# Reshaping an antibody against TusB

The target is protein TusB from Candidatus Erwinia haradaeae.

Target sequence: MLHTISRSPFYCDFPAILRLMSAGDDVLLLEDGVLSAIQGAETLKGLLNIMISLYILKEDLIARGLLIYISPQAQVISYDGFIELKIQHAQQISW

Starting Fv, with heavy chain (HC) and light chain (LC) each numbered sequentially: VH: EVQLQQSGAELVKPGASVKLSCTASGFKYDDPQLHWVKQRPEKGLEWIGRIIIYFGLIKYDPKFQDKATITADTSSNTAYLQLSSLTSEDTAVYYCAGFYKSALGYWGQGTTLTVSS VL: DIQMTQSPASLSASVGETVTITCRASGNILYGLAWYQQKQGKSPQLLVYNTAVLADGVPSRFSGSGSGTQYSLKINSLQPEDFGSYYCQHSYEDLWTFGGGTKLEIK

Predicted starting complex, target first:
Amino acid sequence: MLHTISRSPFYCDFPAILRLMSAGDDVLLLEDGVLSAIQGAETLKGLLNIMISLYILKEDLIARGLLIYISPQAQVISYDGFIELKIQHAQQISW
Amino acid sequence: EVQLQQSGAELVKPGASVKLSCTASGFKYDDPQLHWVKQRPEKGLEWIGRIIIYFGLIKYDPKFQDKATITADTSSNTAYLQLSSLTSEDTAVYYCAGFYKSALGYWGQGTTLTVSS
Amino acid sequence: DIQMTQSPASLSASVGETVTITCRASGNILYGLAWYQQKQGKSPQLLVYNTAVLADGVPSRFSGSGSGTQYSLKINSLQPEDFGSYYCQHSYEDLWTFGGGTKLEIK
Repeated sequence: MLHTISRSPFYCDFPAILRLMSAGDDVLLLEDGVLSAIQGAETLKGLLNIMISLYILKEDLIARGLLIYISPQAQVISYDGFIELKIQHAQQISW
Repeated sequence: EVQLQQSGAELVKPGASVKLSCTASGFKYDDPQLHWVKQRPEKGLEWIGRIIIYFGLIKYDPKFQDKATITADTSSNTAYLQLSSLTSEDTAVYYCAGFYKSALGYWGQGTTLTVSS
Repeated sequence: DIQMTQSPASLSASVGETVTITCRASGNILYGLAWYQQKQGKSPQLLVYNTAVLADGVPSRFSGSGSGTQYSLKINSLQPEDFGSYYCQHSYEDLWTFGGGTKLEIK
């Protein structure tokens, strides 16, 4: 299953979102959702404490000046990589 | 499909430096994160460090910080590992590996380095 | 720095047996553990990531488990192609450390 998170962790119930994820799911951070993957953040620890694969849209990092601050444990992908990731998943949830 | 092609075997003298290469293909839509791993005979795998090629973001294991220099050429999707002041302890196979799914999902064929007088 | 203690260092088993390899971390690694297989003269290959998730193409006879500081790789019904070396690895806080390895040999 693919989870997309586009809202800032300051404006959603992030722990509740994490509880609805399963091992092996893919998680994609978009727009303000990329703030969840800043190195050292508690939200990043929450994401890494579950057995998911983490992706971040490169364009949204660049637009926010965050590229050097995000965790290298996330896979940074282009817009074309985002399309390929969505095509690979029959079930998707947007948060 | 992702492929990692490493440079050929090296035989070098103690005290010299060497530069190993790893060229990534198939990372069309991703920003490659390449890792370097050392394996000496009868020893396990040792993580050296990694680079995110297009952004030049580098991390080293502290024990390799004064031995290894990681660089990249973004136009060719190539990462380099330079090893300085070579000793017999540097004799090993050196792998490059690609980050995927929170792990090292892609591996090059390895480059054998022999440091001999 | 988090250290990984992998055991056993070597293991002999027959085809059809079930074996378990363990890794202990010196601190909590939050499921950030992978397992690799390396056959003689070959590069390592990813078997398991995030503790329990099988990499693509890995047979279901492999399974990973664990939490906190204790992790295991189980191989049910060993096949001839399963003999080789196995390594655990953690990536907690962007420092990657491998376990010492386990050589799995045919009995």

Every structure and binding effect described here is a computed prediction, not a measurement.

## 1. LC Y31N and V53L

In CDR-L1, LC Y31 rests against target N49 and M51, while in CDR-L2, LC V53 meets target G24. What happens with a small amide at the first position and a longer branch at the second?

The pair brings a predicted gain and becomes the parent, the design on which further swaps are made. LC N31 keeps the M51 contact and hydrogen-bonds to N49, including its backbone, while LC L53 only grazes G24 and M51. The new bonds may explain the gain, though neither swap is tested alone.

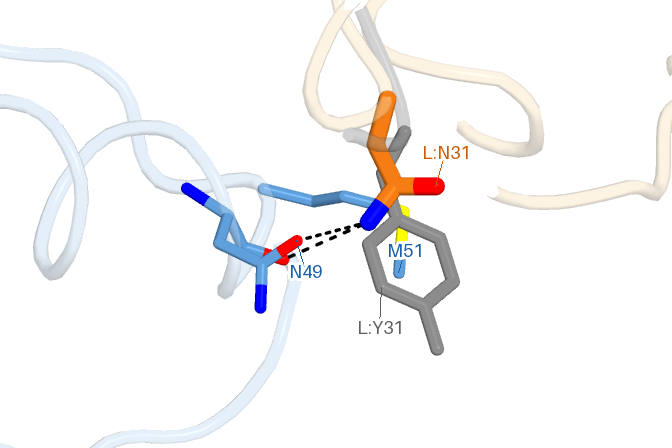
LC Y31N beside target N49 and M51, with the old side chain gray, the new one orange and target residues blue. Here and below, any dashes link polar atoms that lie close in one sampled model; only those that persist from model to model count as bonds in the text.

## 2. LC A52I

LC A52, in CDR-L2, has no lasting contact with the target. Does a larger hydrophobic side chain matter here?

It yields a predicted gain, and the swap is kept. Isoleucine packs against target M51, probably covering a greasy surface that alanine is too short to reach.

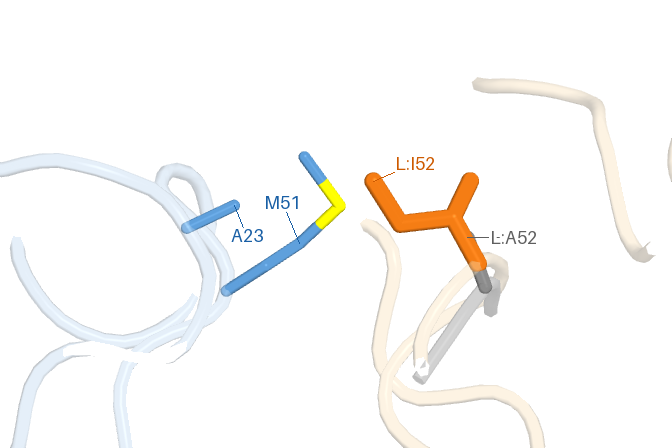
LC A52I near target A23 and M51.

## 3. HC I52R

HC I52, in CDR-H2, makes no consistent target contact in the parent. How does a long, charged arginine fare?

A predicted gain makes this variant the parent. Arginine hydrogen-bonds to the target backbone at S71 and A74, which isoleucine's side chain cannot do. These bonds, with new packing of LC W96 on target P72 and Q73, apparently outweigh losses that include the salt bridge from HC K101 to target D26.

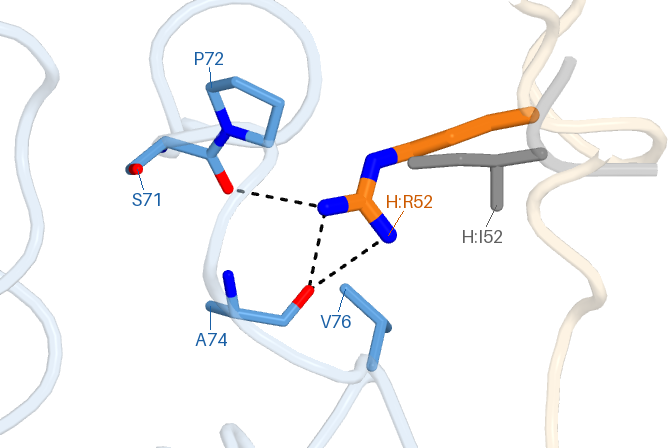
HC I52R with target S71, P72, A74 and V76.

## 4. HC Y29R

HC Y29, in CDR-H1, lies against target G81. What comes of exchanging its ring for a positive charge?

Predicted binding is about level, so the parent stays. Arginine forms a salt bridge with target D80 and a backbone hydrogen bond to K58, perhaps merely making up for the ring's packing.

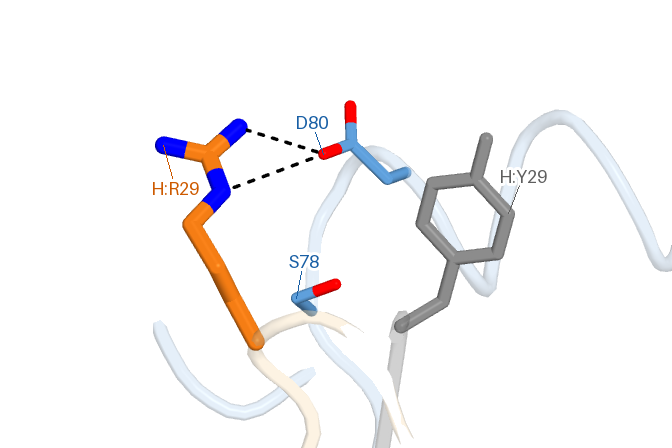
HC Y29R near target S78 and D80, with the old binder overlaid on the new pose.

## 5. HC D31N and I53V

HC D31 brushes target V76, and HC I53 has no steady partner. What if the first loses its charge and the second a carbon?

The prediction hardly moves, and neither swap is kept. HC N31 pairs backbone to backbone with V76, a bond that needs no particular side chain, while HC V53 stays out of contact.

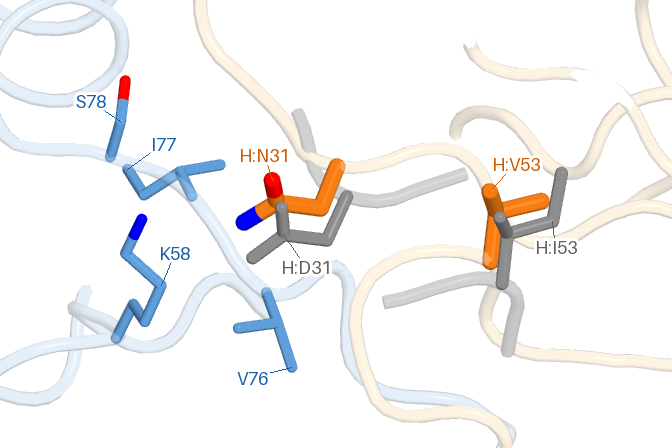
HC D31N and I53V near target K58, V76, I77 and S78.

## 6. HC L57T

HC L57, in CDR-H2, skims target L67 and I68. How does a smaller, more polar residue compare?

The two are predicted to bind similarly, and leucine remains. Threonine packs on I68, its methyl group possibly standing in for leucine's light touch.

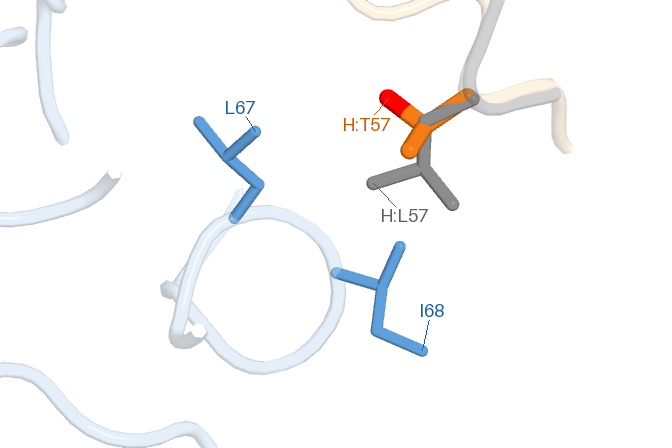
HC L57T beside target L67 and I68.

## 7. HC D30S

HC D30, in CDR-H1, only grazes target V76. Does shortening it and removing its charge make a difference?

No clear gain or loss is predicted, and the parent holds. Serine makes only faint contacts with target Q75, V76 and I77, suggesting that little depends on this charge.

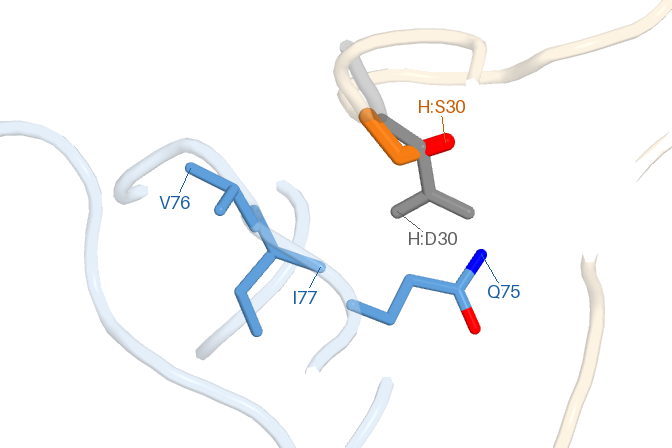
HC D30S near target Q75, V76 and I77.

## 8. HC Y54F

HC Y54, in CDR-H2, lightly touches target K58. What does removing its hydroxyl do?

Predicted binding is essentially unchanged, so tyrosine stays. Phenylalanine has no steady target contact, and the original touch probably contributes little.

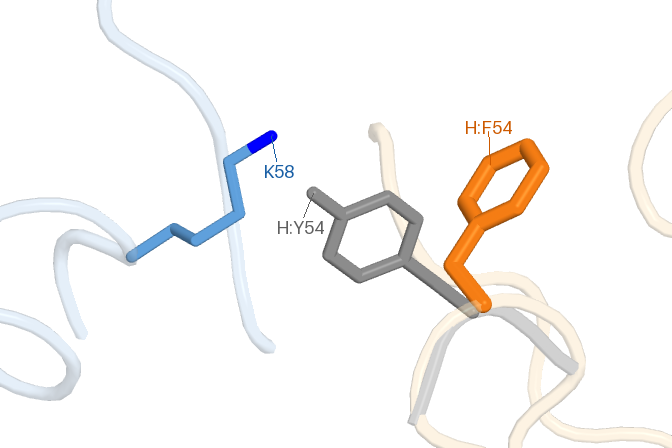
HC Y54F near target K58.

## 9. LC L30Y and L53I

LC L30 packs against target K45 and N49, and LC L53 against G24. How do an aromatic ring and a shifted branch compare?

The variant draws level with the parent in prediction and is set aside. LC Y30 packs on K45 alone, while LC I53 skims target A23, G24 and M51. Elsewhere, HC K101 regains its salt bridge with target D26, without an overall benefit.

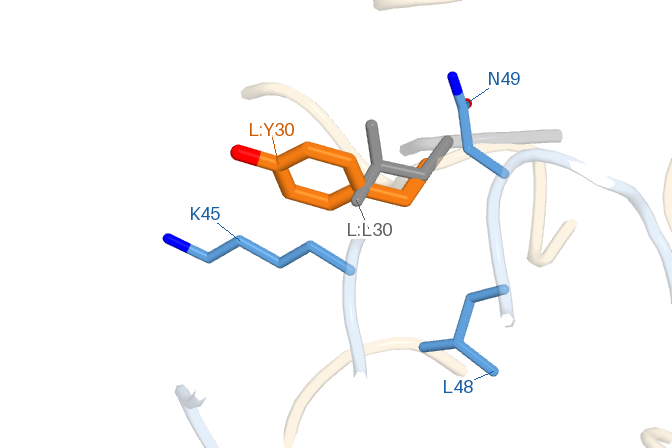
LC L30Y with target K45, L48 and N49.

## 10. HC S102G with LC L30Y and L95P

HC S102, in CDR-H3, grazes target I52 and S53. LC L30 meets target K45 and N49, and LC L95, in CDR-L3, has no steady contact. What follows from changing all three?

Together they give a predicted gain, and all enter the parent. LC Y30 keeps both partners, HC G102 brushes target Q73, and LC P95 remains out of contact. Nearby, HC F99 gains packing on target A74, while HC R52 loses its bond to target S71.

These contacts offer no clear explanation. Glycine and proline may reshape their loops, but no single swap can take the credit.

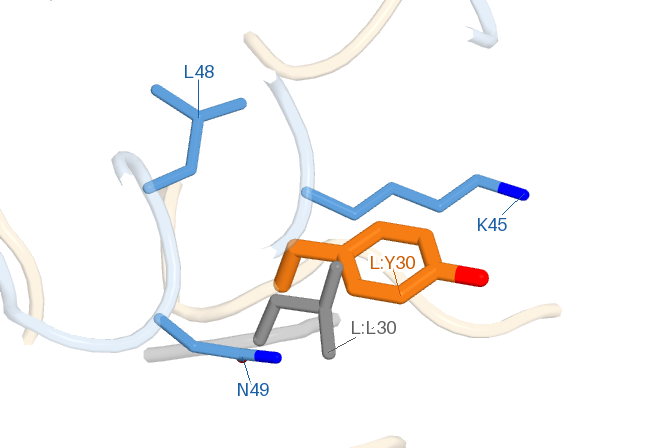
LC L30Y beside target K45, L48 and N49.

## 11. HC Y29W and D31G with LC N31R

HC Y29 now spans target Y55, Q75, I77 and G81, and HC D31 makes a backbone hydrogen bond to Q75. LC N31 bonds to the backbone of target N49 and packs on M51. How does the interface take these three replacements?

The predicted result is a tie, leaving the parent in place. HC W29 packs on target G81 and E84, HC G31 loses contact, and LC R31 preserves both of asparagine's interactions. Opposing effects could be cancelling.

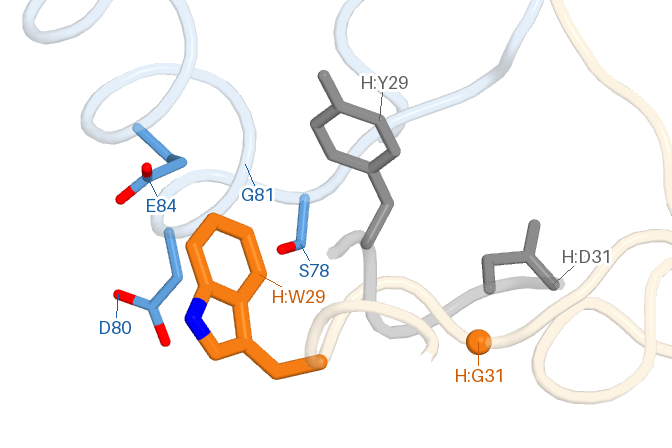
HC Y29W and D31G near target S78, D80, G81 and E84, with the old binder overlaid on the new pose.

## 12. HC R52Y and G102N

HC R52 hydrogen-bonds to the backbone of target A74, and HC G102 barely reaches Q73. What do tyrosine and asparagine make of these sites?

They produce a predicted loss and are dropped. HC Y52 keeps the A74 bond and packs on target V76, while HC N102 packs on Q73. However, contacts from other binder residues to target K58, L67 and P72 disappear. Either swap could be shifting the fit.

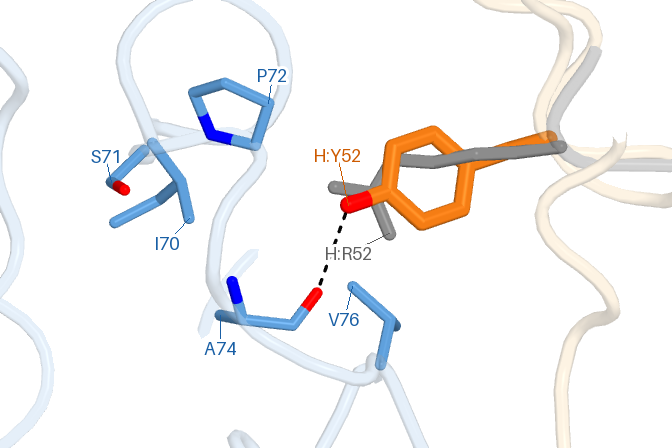
HC R52Y with target I70, S71, P72, A74 and V76.

## 13. HC L57V and LC Y49F

HC L57 now packs on target L67 and I68, and the framework residue LC Y49 grazes target S53. What is the effect of trimming both?

Little changes in the prediction, and the parent is retained. Valine and phenylalanine keep the same partners, so the removed atoms seem dispensable.

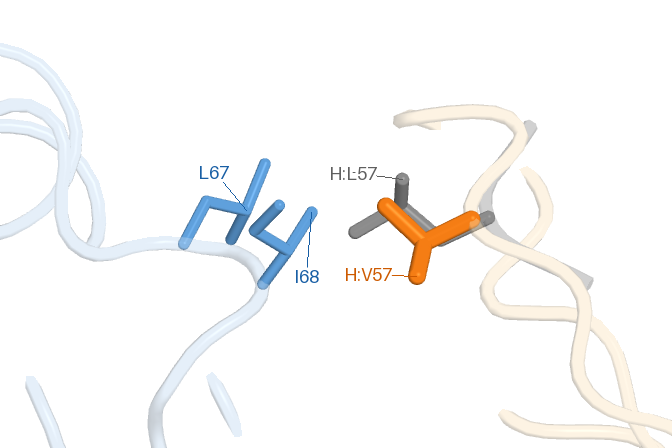
HC L57V beside target L67 and I68.

## 14. HC K101Q

HC K101, in CDR-H3, forms a salt bridge with target D26 and packs on S53. What happens with a neutral side chain of similar reach?

The predicted loss is large, and lysine stays. Glutamine packs on target S53 and Y55 but cannot form the salt bridge, and the bonds from HC D31 to target Q75 and HC R52 to target A74 also vanish. The charge likely helps anchor this part of the interface.

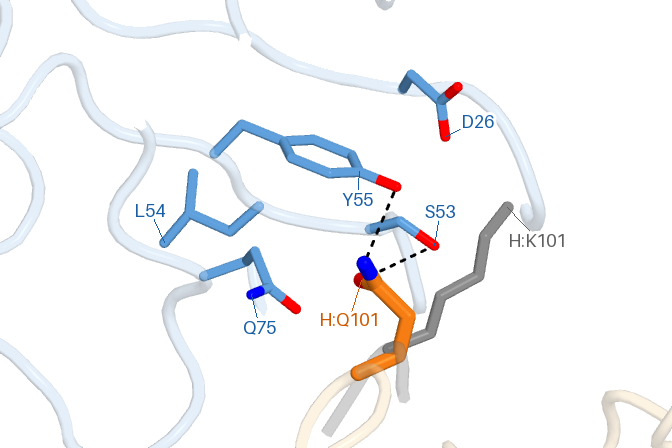
HC K101Q with target D26, S53, L54, Y55 and Q75.

## 15. HC Y54A

HC Y54 packs against target K58 in this parent. What if the whole ring goes?

The prediction stays about even, and the swap is not adopted. Alanine loses the contact, which, as with phenylalanine, suggests that this position bears little load.

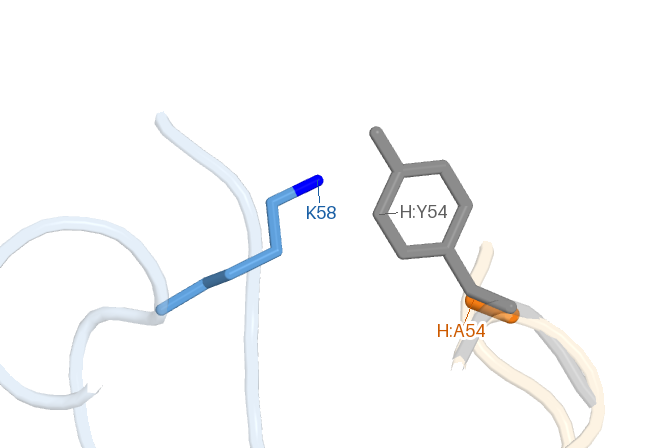
HC Y54A near target K58.

## 16. LC I52W

LC I52 packs against target M51. How does a much larger hydrophobic residue do?

Tryptophan brings a predicted loss, so isoleucine remains. The ring reaches target A23 as well as M51, but its bulk may fit awkwardly. With alanine also behind isoleucine, an intermediate size appears to suit this spot.

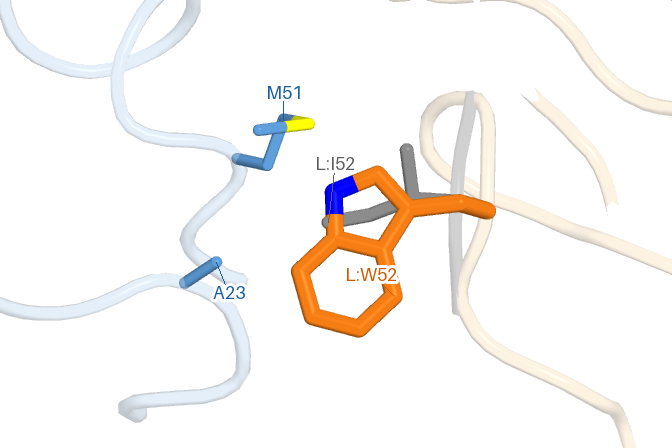
LC I52W beside target A23 and M51.

## 17. LC N31T and L53M

LC N31 bonds to the backbone of target N49 and packs on M51, while LC L53 meets G24. Where do threonine and methionine leave the design?

Neither gain nor loss is evident in the prediction, and the parent stands. LC T31 bonds to the backbone of target L48 instead and packs on N49 and M51, while LC M53 keeps G24. The substitutes seem to do equivalent jobs.

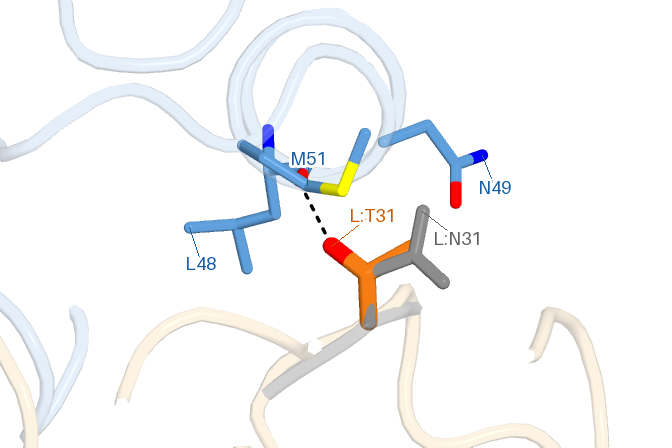
LC N31T with target L48, N49 and M51.

## The resulting design

The best design is variant 10, carrying HC I52R and S102G with LC L30Y, N31 in place of Y31, A52I, V53L and L95P. It shows a large predicted gain over the start, with a confidently modelled interface.

Final sequence: VH: EVQLQQSGAELVKPGASVKLSCTASGFKYDDPQLHWVKQRPEKGLEWIGRIRIYFGLIKYDPKFQDKATITADTSSNTAYLQLSSLTSEDTAVYYCAGFYKGALGYWGQGTTLTVSS VL: DIQMTQSPASLSASVGETVTITCRASGNIYNGLAWYQQKQGKSPQLLVYNTILLADGVPSRFSGSGSGTQYSLKINSLQPEDFGSYYCQHSYEDPWTFGGGTKLEIK

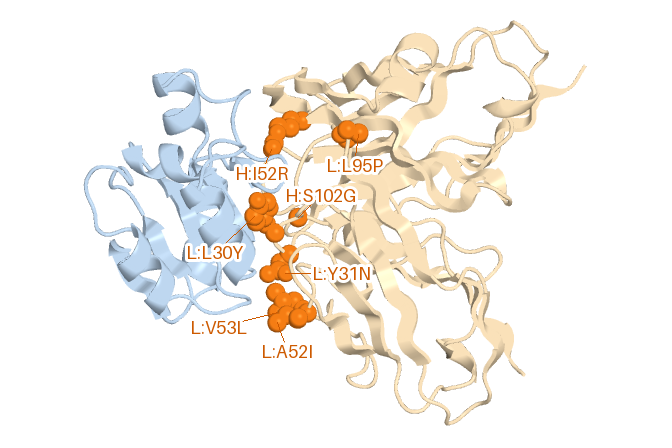
The final complex, with the target pale blue, the binder pale orange and side chains that differ from the start as orange spheres.

## What TusB wants from a binder

The predictions favor a positive charge at HC 101 facing target D26, arginine at HC 52 reaching the backbone around target A74, and a medium-sized hydrophobic residue at LC 52 against target M51. At LC 31, they appear to favor a hydrogen-bond donor for the target backbone at L48 or N49. HC G102 with LC Y30 and P95 is favored as a set.

HC F55 and F99 supply aromatic packing around target L67 and Q73 to V76, though neither is varied. HC 29, 30, 54 and 57 tolerate the replacements tried.

The predictions argue against neutralizing HC K101, placing tryptophan at LC 52, or combining tyrosine at HC 52 with asparagine at HC 102.